# Antibody substitutions against a response regulator receiver domain

The target is a response regulator receiver domain-containing protein from Gammaproteobacteria.

Target sequence: MIKVLLVDDHELVRTGIRRILQDVKGFSVIGEVCSGEEAVQFCRKEEPDVVLMDIQMPGIGGLEATKRIIRYSPDVKIIVLTVHSEDPIPTKVMQIGAAGYLTKSAGPEEMINAVRAVNAT

Starting antibody Fv, with heavy (HC) and light (LC) chains each numbered sequentially: VH: QVQLKESGPGLVAPSQSLSITCTVSGFSLTRFHANWVRQPPEKGLEWLGMILANGDLQYNSALKSRLSITKDNSKSQVFLKMNSLQTDDTARYYCAMSDKRGDSEYWGQGTLVTVSA VL: NIMMTQSPSSLAVSAGEKVTMSCKSSQSLYQKYMLKNLLAWYQQKPGQSPKLLIYWASTRASGVPDRFTGSGSGTDFTLTINSVQTEDLAVYYCHQNYNGHTFGGGTKLEIK

Modelled complex:
């Protein structure tokens, strides 16, 4: 059972992702939060296996949240979600310590595969 | 101070089952993947299977019908069971732990299992 | 079912020489969601358990000397030892965890 945290400030995006994952055997969405700050606090109390982290959010944003979570909870795997697919953006995201990278245009199968790949390695 | 120690039967008759216990100290099995790897005398390494930190299982497809991997997180123990042993199952059996980044950084010293009449 | 082929099966060099060895996979090990090649190298000295040297094709594990360099991508990978030391006598295995887990057959390094 892969424990997943969804982090995105757009309710419709979070609902879409939850619907993709909720019917997949072996997945459990254990939380949904709307900000980087909330994601950091969630990970201090709970330990998800995988975090789907939107970059573009108000406040500290997804990249700073990723840095903070990895510093305090290095076993948490973070997949960053973004609209950008071209270098140097994916490389910079991975340099911060994200475990994976996925564009928001990815279909349901790609999202499921990304979560499984990151969790298994 | 992570330590892994395999404990097994040493000698097993053909057609019998093998049970090996890996006892782990220094970390929690809820945060690491536990791998079983064997090495026949003077031969290479063969991955047998893995129980993930979350309890999910993966097996070497060639051996899957004969393998069962379980763990007890509270006792820090990982178990390998292998059925229908034959002489070519003679090997040193290792447990190894990979962190959630997938690298097997922690290895036991292995336990020799000899399959002989 | 990813097959891993290592070459040569054995080699012997003098201390101080540069050594390269090859590992080839039957399919790409590049995980596009992780931006990593899921290939590792292990060293096994005589009478010892395997030791992780390199992961993600080119990242040295903690405590591994910088004379060990991993390179390559996709299906073709190389381990290089830039100035072989006598303690490097070992069998070297590549390993993939892209889909399932597979070790290569090993390359035995001897020191002349």
């Amino acid at each position: 059972m892969i424990k997943v945290l969804l982090v995105d400030d757009h309710e419709l995006v979070r609902t879409g992702i939850r619907r993709i994952l909720q019917d997949v055997k072996g997945f459990s969405v254990i939380g949904e939060v709307c900000s980087g700050e909330e994601a950091v606090q969630f990970c201090r109390k709970e330990e998800p296996d995988v975090v789907l982290m939107d970059i573009q959010m108000p406040g500290i944003g997804g990249l700073e949240a990723t840095k903070r979570i990895i510093r305090y909870s290095p076993d948490v795997k973070i997949i960053v979600l973004t609209v950008h697919s071209e270098d140097p953006i994916p490389t910079k995201v991975m340099q911060i310590g994200a475990a994976g990278y996925l564009t928001k245009s990815a279909g349901p199968e790609e999202m499921i595969n990304a979560v499984r790949a990151v969790n298994a390695t | 101070q992570v330590q892994l120690k395999e404990s097994g039967p040493g000698l097993v008759a053909p057609s019998q089952s093998l049970s090996i216990t890996c006892t782990v100290s220094g970390f929690s099995l809820t945060r690491f993947h536990a791998n079983w790897v064997r090495q026949p005398p003077e031969k290479g390494l063969e991955w047998l299977g893995m129980i993930l930190a979350n309890g999910d299982l993966q097996y070497n497809s060639a051996l899957k019908s004969r393998l069962s991997i379980t763990k007890d997180n509270s006792k820090s123990q990982v178990f390998l069971k292998m059925n229908s042993l034959q002489t070519d199952d003679t090997a040193r059996y290792y447990c190894a732990m990979s962190d959630k980044r997938g690298d097997s950084e922690y290895w036991g010293q292995g336990t020799l299992v000899t399959v002989s009449a | 079912n990813i097959m891993m082929t290592q070459s040569p099966s054995s080699l012997a060099v003098s201390a101080g020489e540069k050594v390269t060895m090859s590992c080839k996979s039957s399919q790409s090990l590049y995980q596009k969601y992780m931006l990593k090649n899921l290939l590792a190298w292990y060293q096994q000295k005589p009478g010892q358990s395997p030791k992780l040297l390199i992961y993600w094709a080119s990242t040295r594990a903690s405590g591994v000397p910088d004379r060990f360099t991993g390179s390559g991508s996709g299906t073709d990978f190389t381990l290089t030892i830039n100035s072989v030391q006598t303690e490097d006598l070992a069998v070297y295995y590549c390993h993939q965890n892209y889909n399932g887990h597979t070790f290569g057959g090993g390359t035995k390094l001897e020191i002349k």

All structures and binding outcomes here are computed predictions, and none comes from an experiment.

## 1. HC R31->K + LC Y30->F + LC G100->L

HC R31, in CDR-H1, lies against target D75 and forms a salt bridge with it. LC Y30 in CDR-L1 and LC G100 in CDR-L3 make no lasting contact with the target.

Given these substitutions, the model expects improved binding, and the mutant replaces the starting design as the incumbent. The lysine keeps its hold on D75 and also pairs with target E47, while the new LC residues remain out of contact. Reaching another carboxylate may explain the gain, although the LC changes could contribute indirectly.

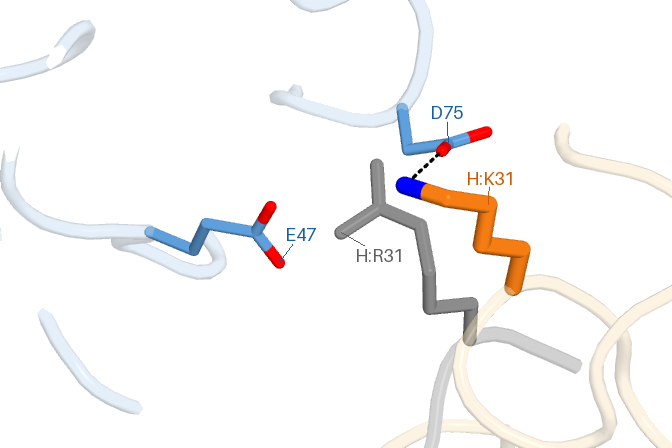
HC R31->K beside target E47 and D75, with the old side chain gray, the new one orange and target residues blue. Here and below, any dashes link polar atoms that lie close in one sampled model; the discussion ignores those that don't recur across predictions.

## 2. LC Y33->V + LC L35->S

Both positions are in CDR-L1. LC Y33 makes a backbone-to-backbone hydrogen bond with target strand residue Y101 and rests against L102, E110, N113 and A114. LC L35 covers the target's helical P90 and M94.

Against the incumbent, predicted binding is far weaker, and the mutant has no reliable placement on the target. Valine is much shorter than tyrosine and serine is small and polar, so the pair probably sacrifices too much nonpolar contact.

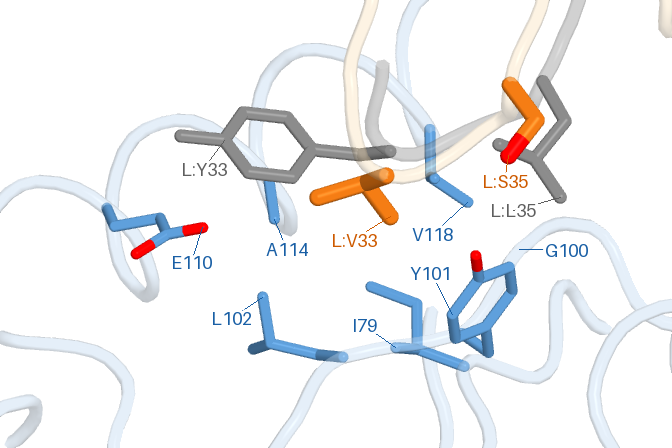
LC Y33->V + LC L35->S, with target residues including Y101, L102, E110 and A114.

## 3. HC D99->N

HC D99, in CDR-H3, only grazes target T121.

With asparagine in place, the target is predicted to be engaged about as well as by the incumbent, which is retained. The new residue has no persistent contact, and packing lapses between HC K100 and target K77 and between LC Q31 and target A117. The negative charge appears to matter little here.

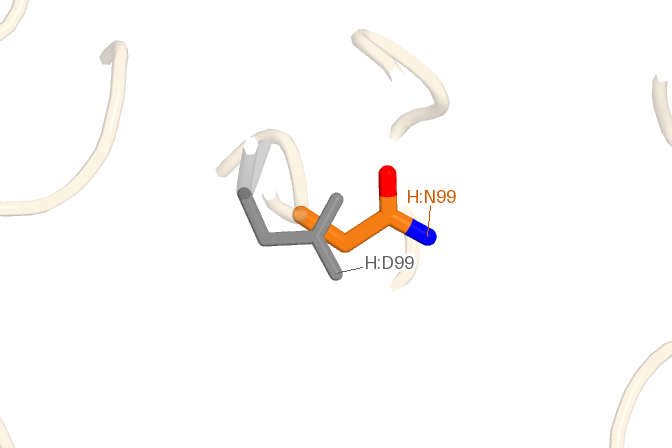
HC D99->N, with no target residue near enough to draw.

## 4. HC H33->P + HC N54->Y

HC H33, in CDR-H1, hydrogen-bonds to the backbone of target T121. HC N54, in CDR-H2, does the same with target M1, at the other end of the chain.

The model expects greatly diminished binding from this pair and finds no convincing complex. Proline cannot supply histidine's hydrogen bond and constrains the loop, while tyrosine may be too bulky for the asparagine's place. Either could be responsible.

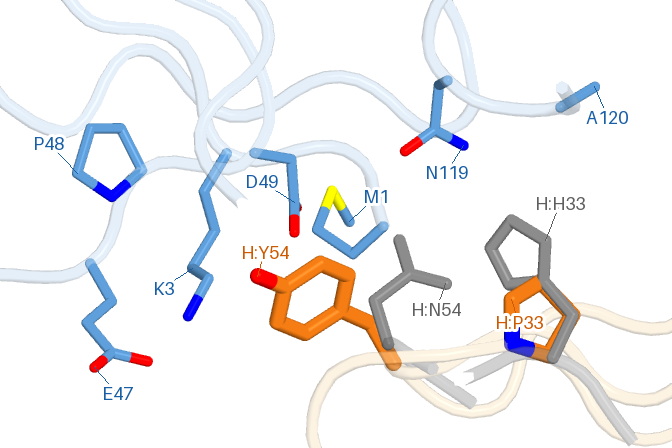
HC H33->P + HC N54->Y laid onto the incumbent's pose, near target M1, D49, N119 and A120.

## 5. HC K100->F

HC K100, in CDR-H3, lies against target P74 and K77. It hydrogen-bonds to the backbone of P74, and its own backbone bonds to K77.

Set against the incumbent, the mutant has the advantage in predicted binding and takes over. Phenylalanine gives up the hydrogen bonds but packs against P74, D75 and K77. This lone substitution earns the credit, plausibly because a flat, nonpolar ring fits against proline and removes a positive charge from beside the target's lysine.

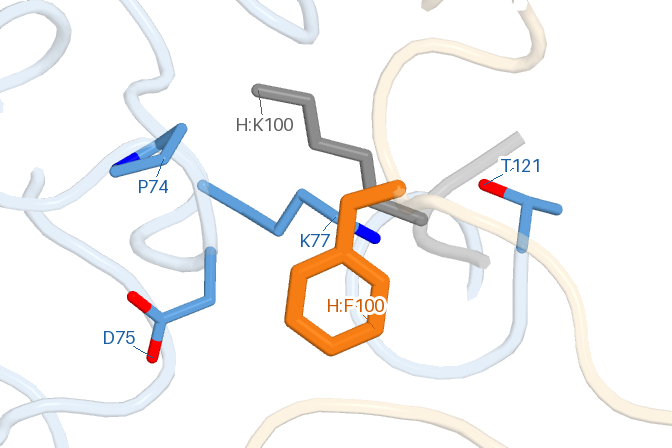
HC K100->F among target P74, D75, K77 and T121.

## 6. HC N54->Q + LC Y33->M

In the incumbent, HC N54 bonds to the backbone of target M1 and also touches and hydrogen-bonds to D49. LC Y33 occupies its site beside target Y101 and L102.

With these substitutions, the modelled engagement is much worse. Glutamine contacts target M1 and I2 and bonds to D49 and N119, but the M1 backbone bond disappears. Methionine keeps the Y101 bond and most of the packing, losing N113. Although some new contacts form elsewhere, HC H33 and HC D56 lose their bonds to the target backbone, and HC L52 leaves target N119. The new contacts apparently do not compensate for those displaced.

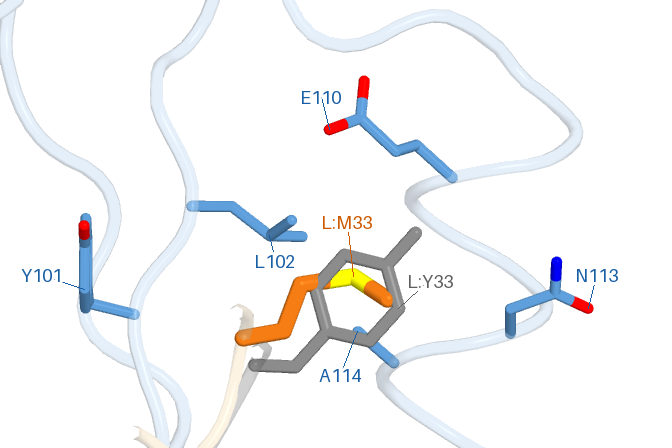
LC Y33->M beside target Y101, L102, E110, N113 and A114.

## 7. HC H33->T + HC R101->W + LC Y33->S

HC H33 now bonds to the backbone of target N119 and T121. HC R101, in CDR-H3, brushes target I70 and P74, and LC Y33 spans its usual strand and helix site.

Given this combination, expected binding falls sharply, and no dependable pose emerges. Threonine may be too short to reach the histidine's partners, serine covers little of the tyrosine's site, and tryptophan adds bulk at the rim. Their effects cannot be separated.

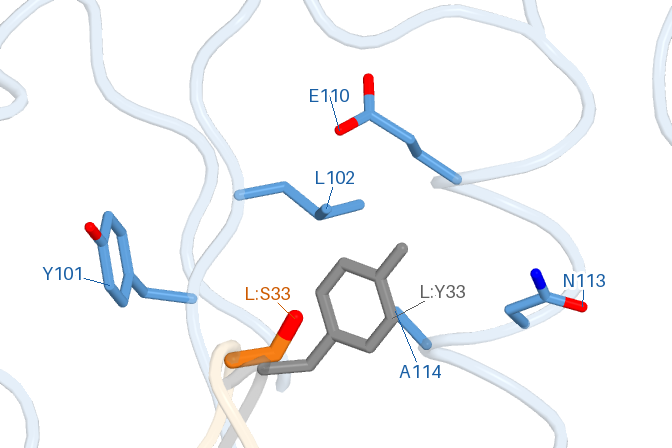
LC Y33->S laid onto the incumbent's pose, beside target Y101, L102, E110, N113 and A114.

## 8. HC S98->A + HC D99->N

Neither of these CDR-H3 residues is in sustained contact with the target.

The predicted binding comparison favors the mutant, which becomes the incumbent. Both new residues stay out of contact, while HC K31 loses its salt bridge to target D75 and HC F100 its packing on target K77. The contacts therefore do not explain the gain, which might reflect loop conformation. HC D99->N alone was neutral, but that was before HC F100 was present, so alanine cannot take sole credit.

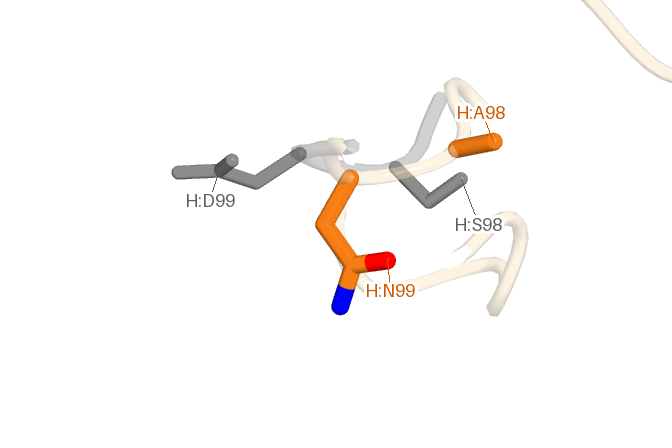
HC S98->A + HC D99->N, with no target residue within drawing range.

## 9. HC L52->S + HC F100->Q + LC Y33->F

HC L52, in CDR-H2, rests on target N119 and A120, and HC F100 on target P74 and D75. LC Y33 retains its backbone bond and packing.

So altered, the antibody is predicted to engage far worse than the incumbent, with no trustworthy pose. Both HC positions exchange nonpolar side chains for polar ones, which likely weakens their packing. LC position 33 loses only a hydroxyl, whose importance this mutant cannot establish.

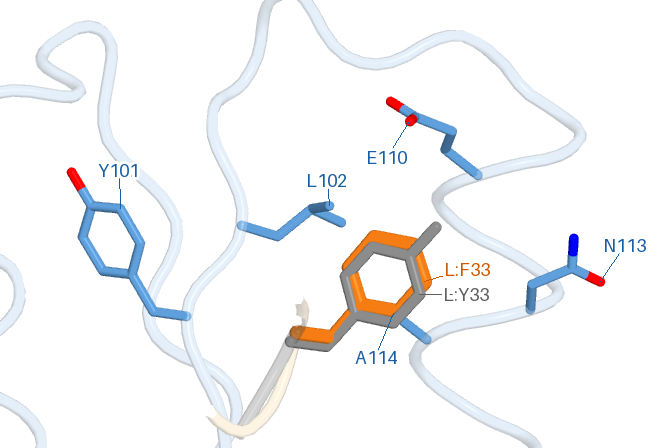
LC Y33->F near target Y101, L102, E110, N113 and A114.

## 10. HC L52->I + HC F100->W + LC Y33->M

The same positions change: HC L52 at target N119 and A120, HC F100 at target P74 and D75, and LC Y33 beside target Y101.

The model expects much poorer binding and cannot place the mutant with confidence. All the replacements are hydrophobic, but isoleucine branches closer to the backbone, tryptophan is larger and methionine lacks a ring. Shape probably matters as well as hydrophobicity at one or more of these sites.

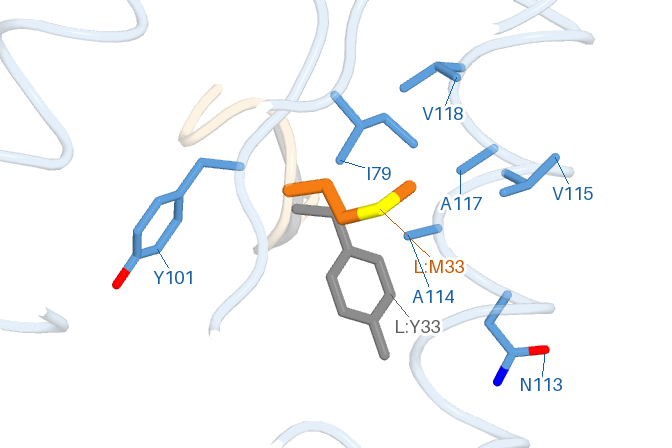
LC Y33->M laid onto the incumbent's pose, with target residues including Y101, N113, A114 and V118.

## 11. HC N54->S + LC Y33->A

HC N54 bonds to the backbone of target M1. LC Y33 bonds to target Y101 and covers L102, E110, N113 and A114.

In predicted binding, the incumbent holds a large advantage. Serine only skims target M1, D49 and N119. Alanine preserves the Y101 bond and touches L102 and A114, but misses E110 and N113. Among other shifts, HC H33 loses its bond to target T121 and HC F100 leaves target P74. Both side chains seem too short, and keeping the backbone pairing does not rescue the mutant.

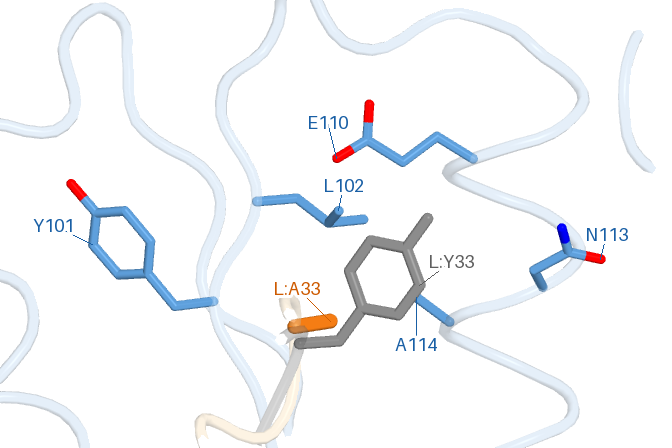
LC Y33->A beside target Y101, L102, E110, N113 and A114.

## 12. HC F100->Y + LC M34->L

HC F100 sits against target P74 and D75, and LC M34, in CDR-L1, against target T121.

With this pair in place, the computed engagement is far worse than the incumbent's. Yet tyrosine keeps the phenylalanine's partners, and leucine touches target A117 and V118 as well as T121. The contacts leave the loss unexplained, though a poorly accommodated hydroxyl or a branched side chain in methionine's place could be costly.

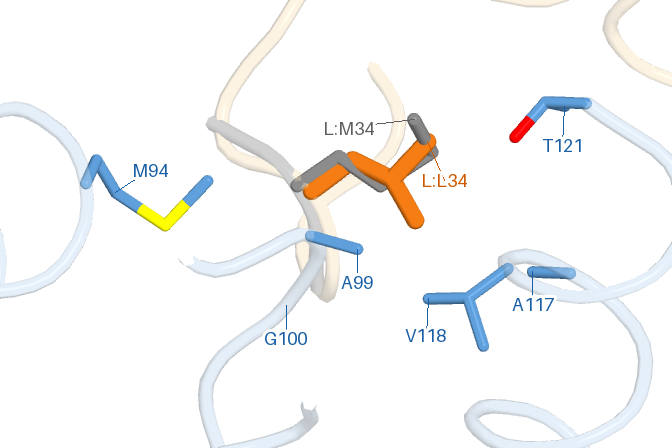
LC M34->L, with target residues including M94, A117, V118 and T121.

## 13. HC L52->R + HC N54->P + LC N97->L

HC L52 lies on target N119 and A120, and HC N54 bonds to the backbone of target M1. LC N97, in CDR-L3, makes glancing contact with target T121.

Given these substitutions, the model expects severely diminished binding. Arginine scarcely reaches N119 and A120, and neither proline nor the new leucine maintains a contact. HC H33 and HC D56 lose bonds to the target backbone at N119 and M1, respectively. HC K31 regains salt bridges to target E47 and D75, but these apparently cannot offset the loosened CDR-H2.

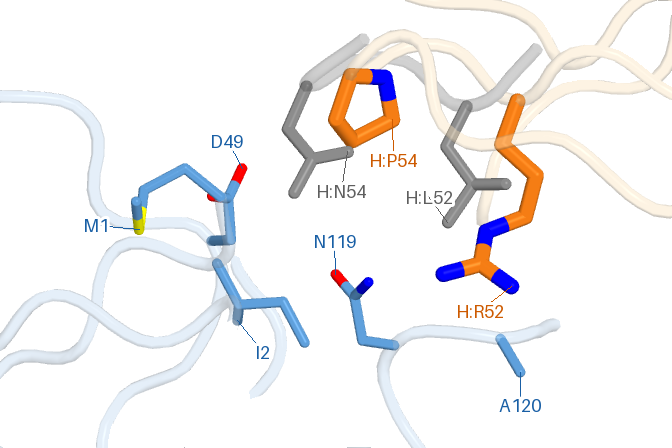
HC L52->R + HC N54->P near target M1, I2, D49, N119 and A120.

## 14. HC L52->F + HC N54->D + LC K32->S

HC L52 and HC N54 hold their contacts with target N119, A120 and M1. LC K32, in CDR-L1, lightly touches target E110.

Compared with the incumbent, the mutant is at a large disadvantage in predicted binding and lacks a credible pose. Phenylalanine may crowd the leucine's site, and serine removes a positive charge near E110. Aspartate lacks asparagine's hydrogen-bond donor and brings a negative charge near target D49. Any of these could contribute.

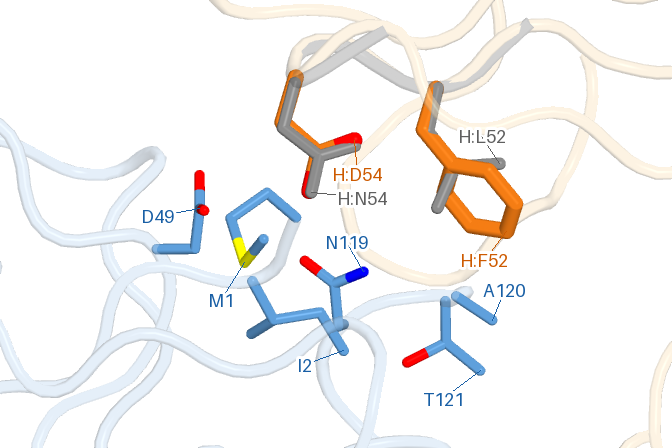
HC L52->F + HC N54->D laid onto the incumbent's pose, near target M1, D49, N119 and A120.

## The final design and what the target favors

The best design is mutant 8, which carries HC R31->K + HC S98->A + HC D99->N + HC K100->F + LC Y30->F + LC G100->L. Its interface is modelled with confidence, and its predicted binding is far better than the starting design's.

Final sequence: VH: QVQLKESGPGLVAPSQSLSITCTVSGFSLTKFHANWVRQPPEKGLEWLGMILANGDLQYNSALKSRLSITKDNSKSQVFLKMNSLQTDDTARYYCAMANFRGDSEYWGQGTLVTVSA VL: NIMMTQSPSSLAVSAGEKVTMSCKSSQSLFQKYMLKNLLAWYQQKPGQSPKLLIYWASTRASGVPDRFTGSGSGTDFTLTINSVQTEDLAVYYCHQNYNLHTFGGGTKLEIK

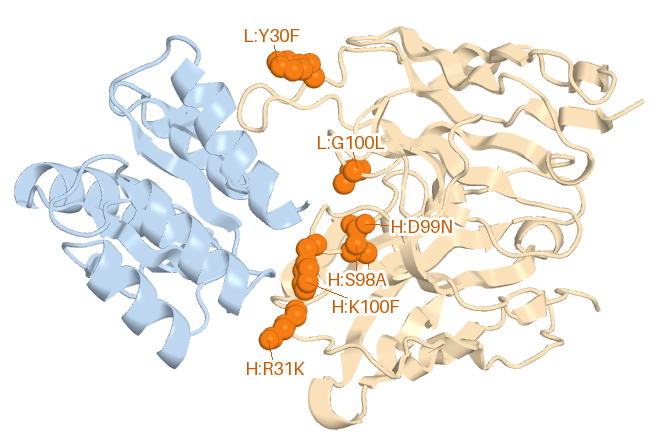
The final complex, with the target pale blue, the binder pale orange and side chains that differ from the start as orange spheres.

On the light chain, the predictions favor keeping LC Y33, whose backbone pairs with target Y101 while the residue covers L102, E110, N113 and A114. Beside it, nonpolar LC M34 meets target T121, and LC L35 covers target P90 and M94.

On the heavy chain, they favor phenylalanine at HC 100 against target P74 and D75, the only gain traced to a single substitution. Lysine suits HC 31 near the acidic target D75, although its salt bridges come and go. The target's chain ends call for hydrogen-bonding partners, with HC H33 at the backbone of N119 and T121, and HC N54 and HC D56 at that of M1. A medium-sized aliphatic residue, HC L52, rests on target N119 and A120.

The predictions discourage shortening these side chains, adding bulk or proline at the CDR-H2 contacts, and assuming that a similar residue will serve. Every mutant that alters LC Y33, HC H33, HC L52 or HC N54, or replaces HC F100, is predicted to bind far worse. Each carries several substitutions, however, so the warning applies most firmly to the combinations.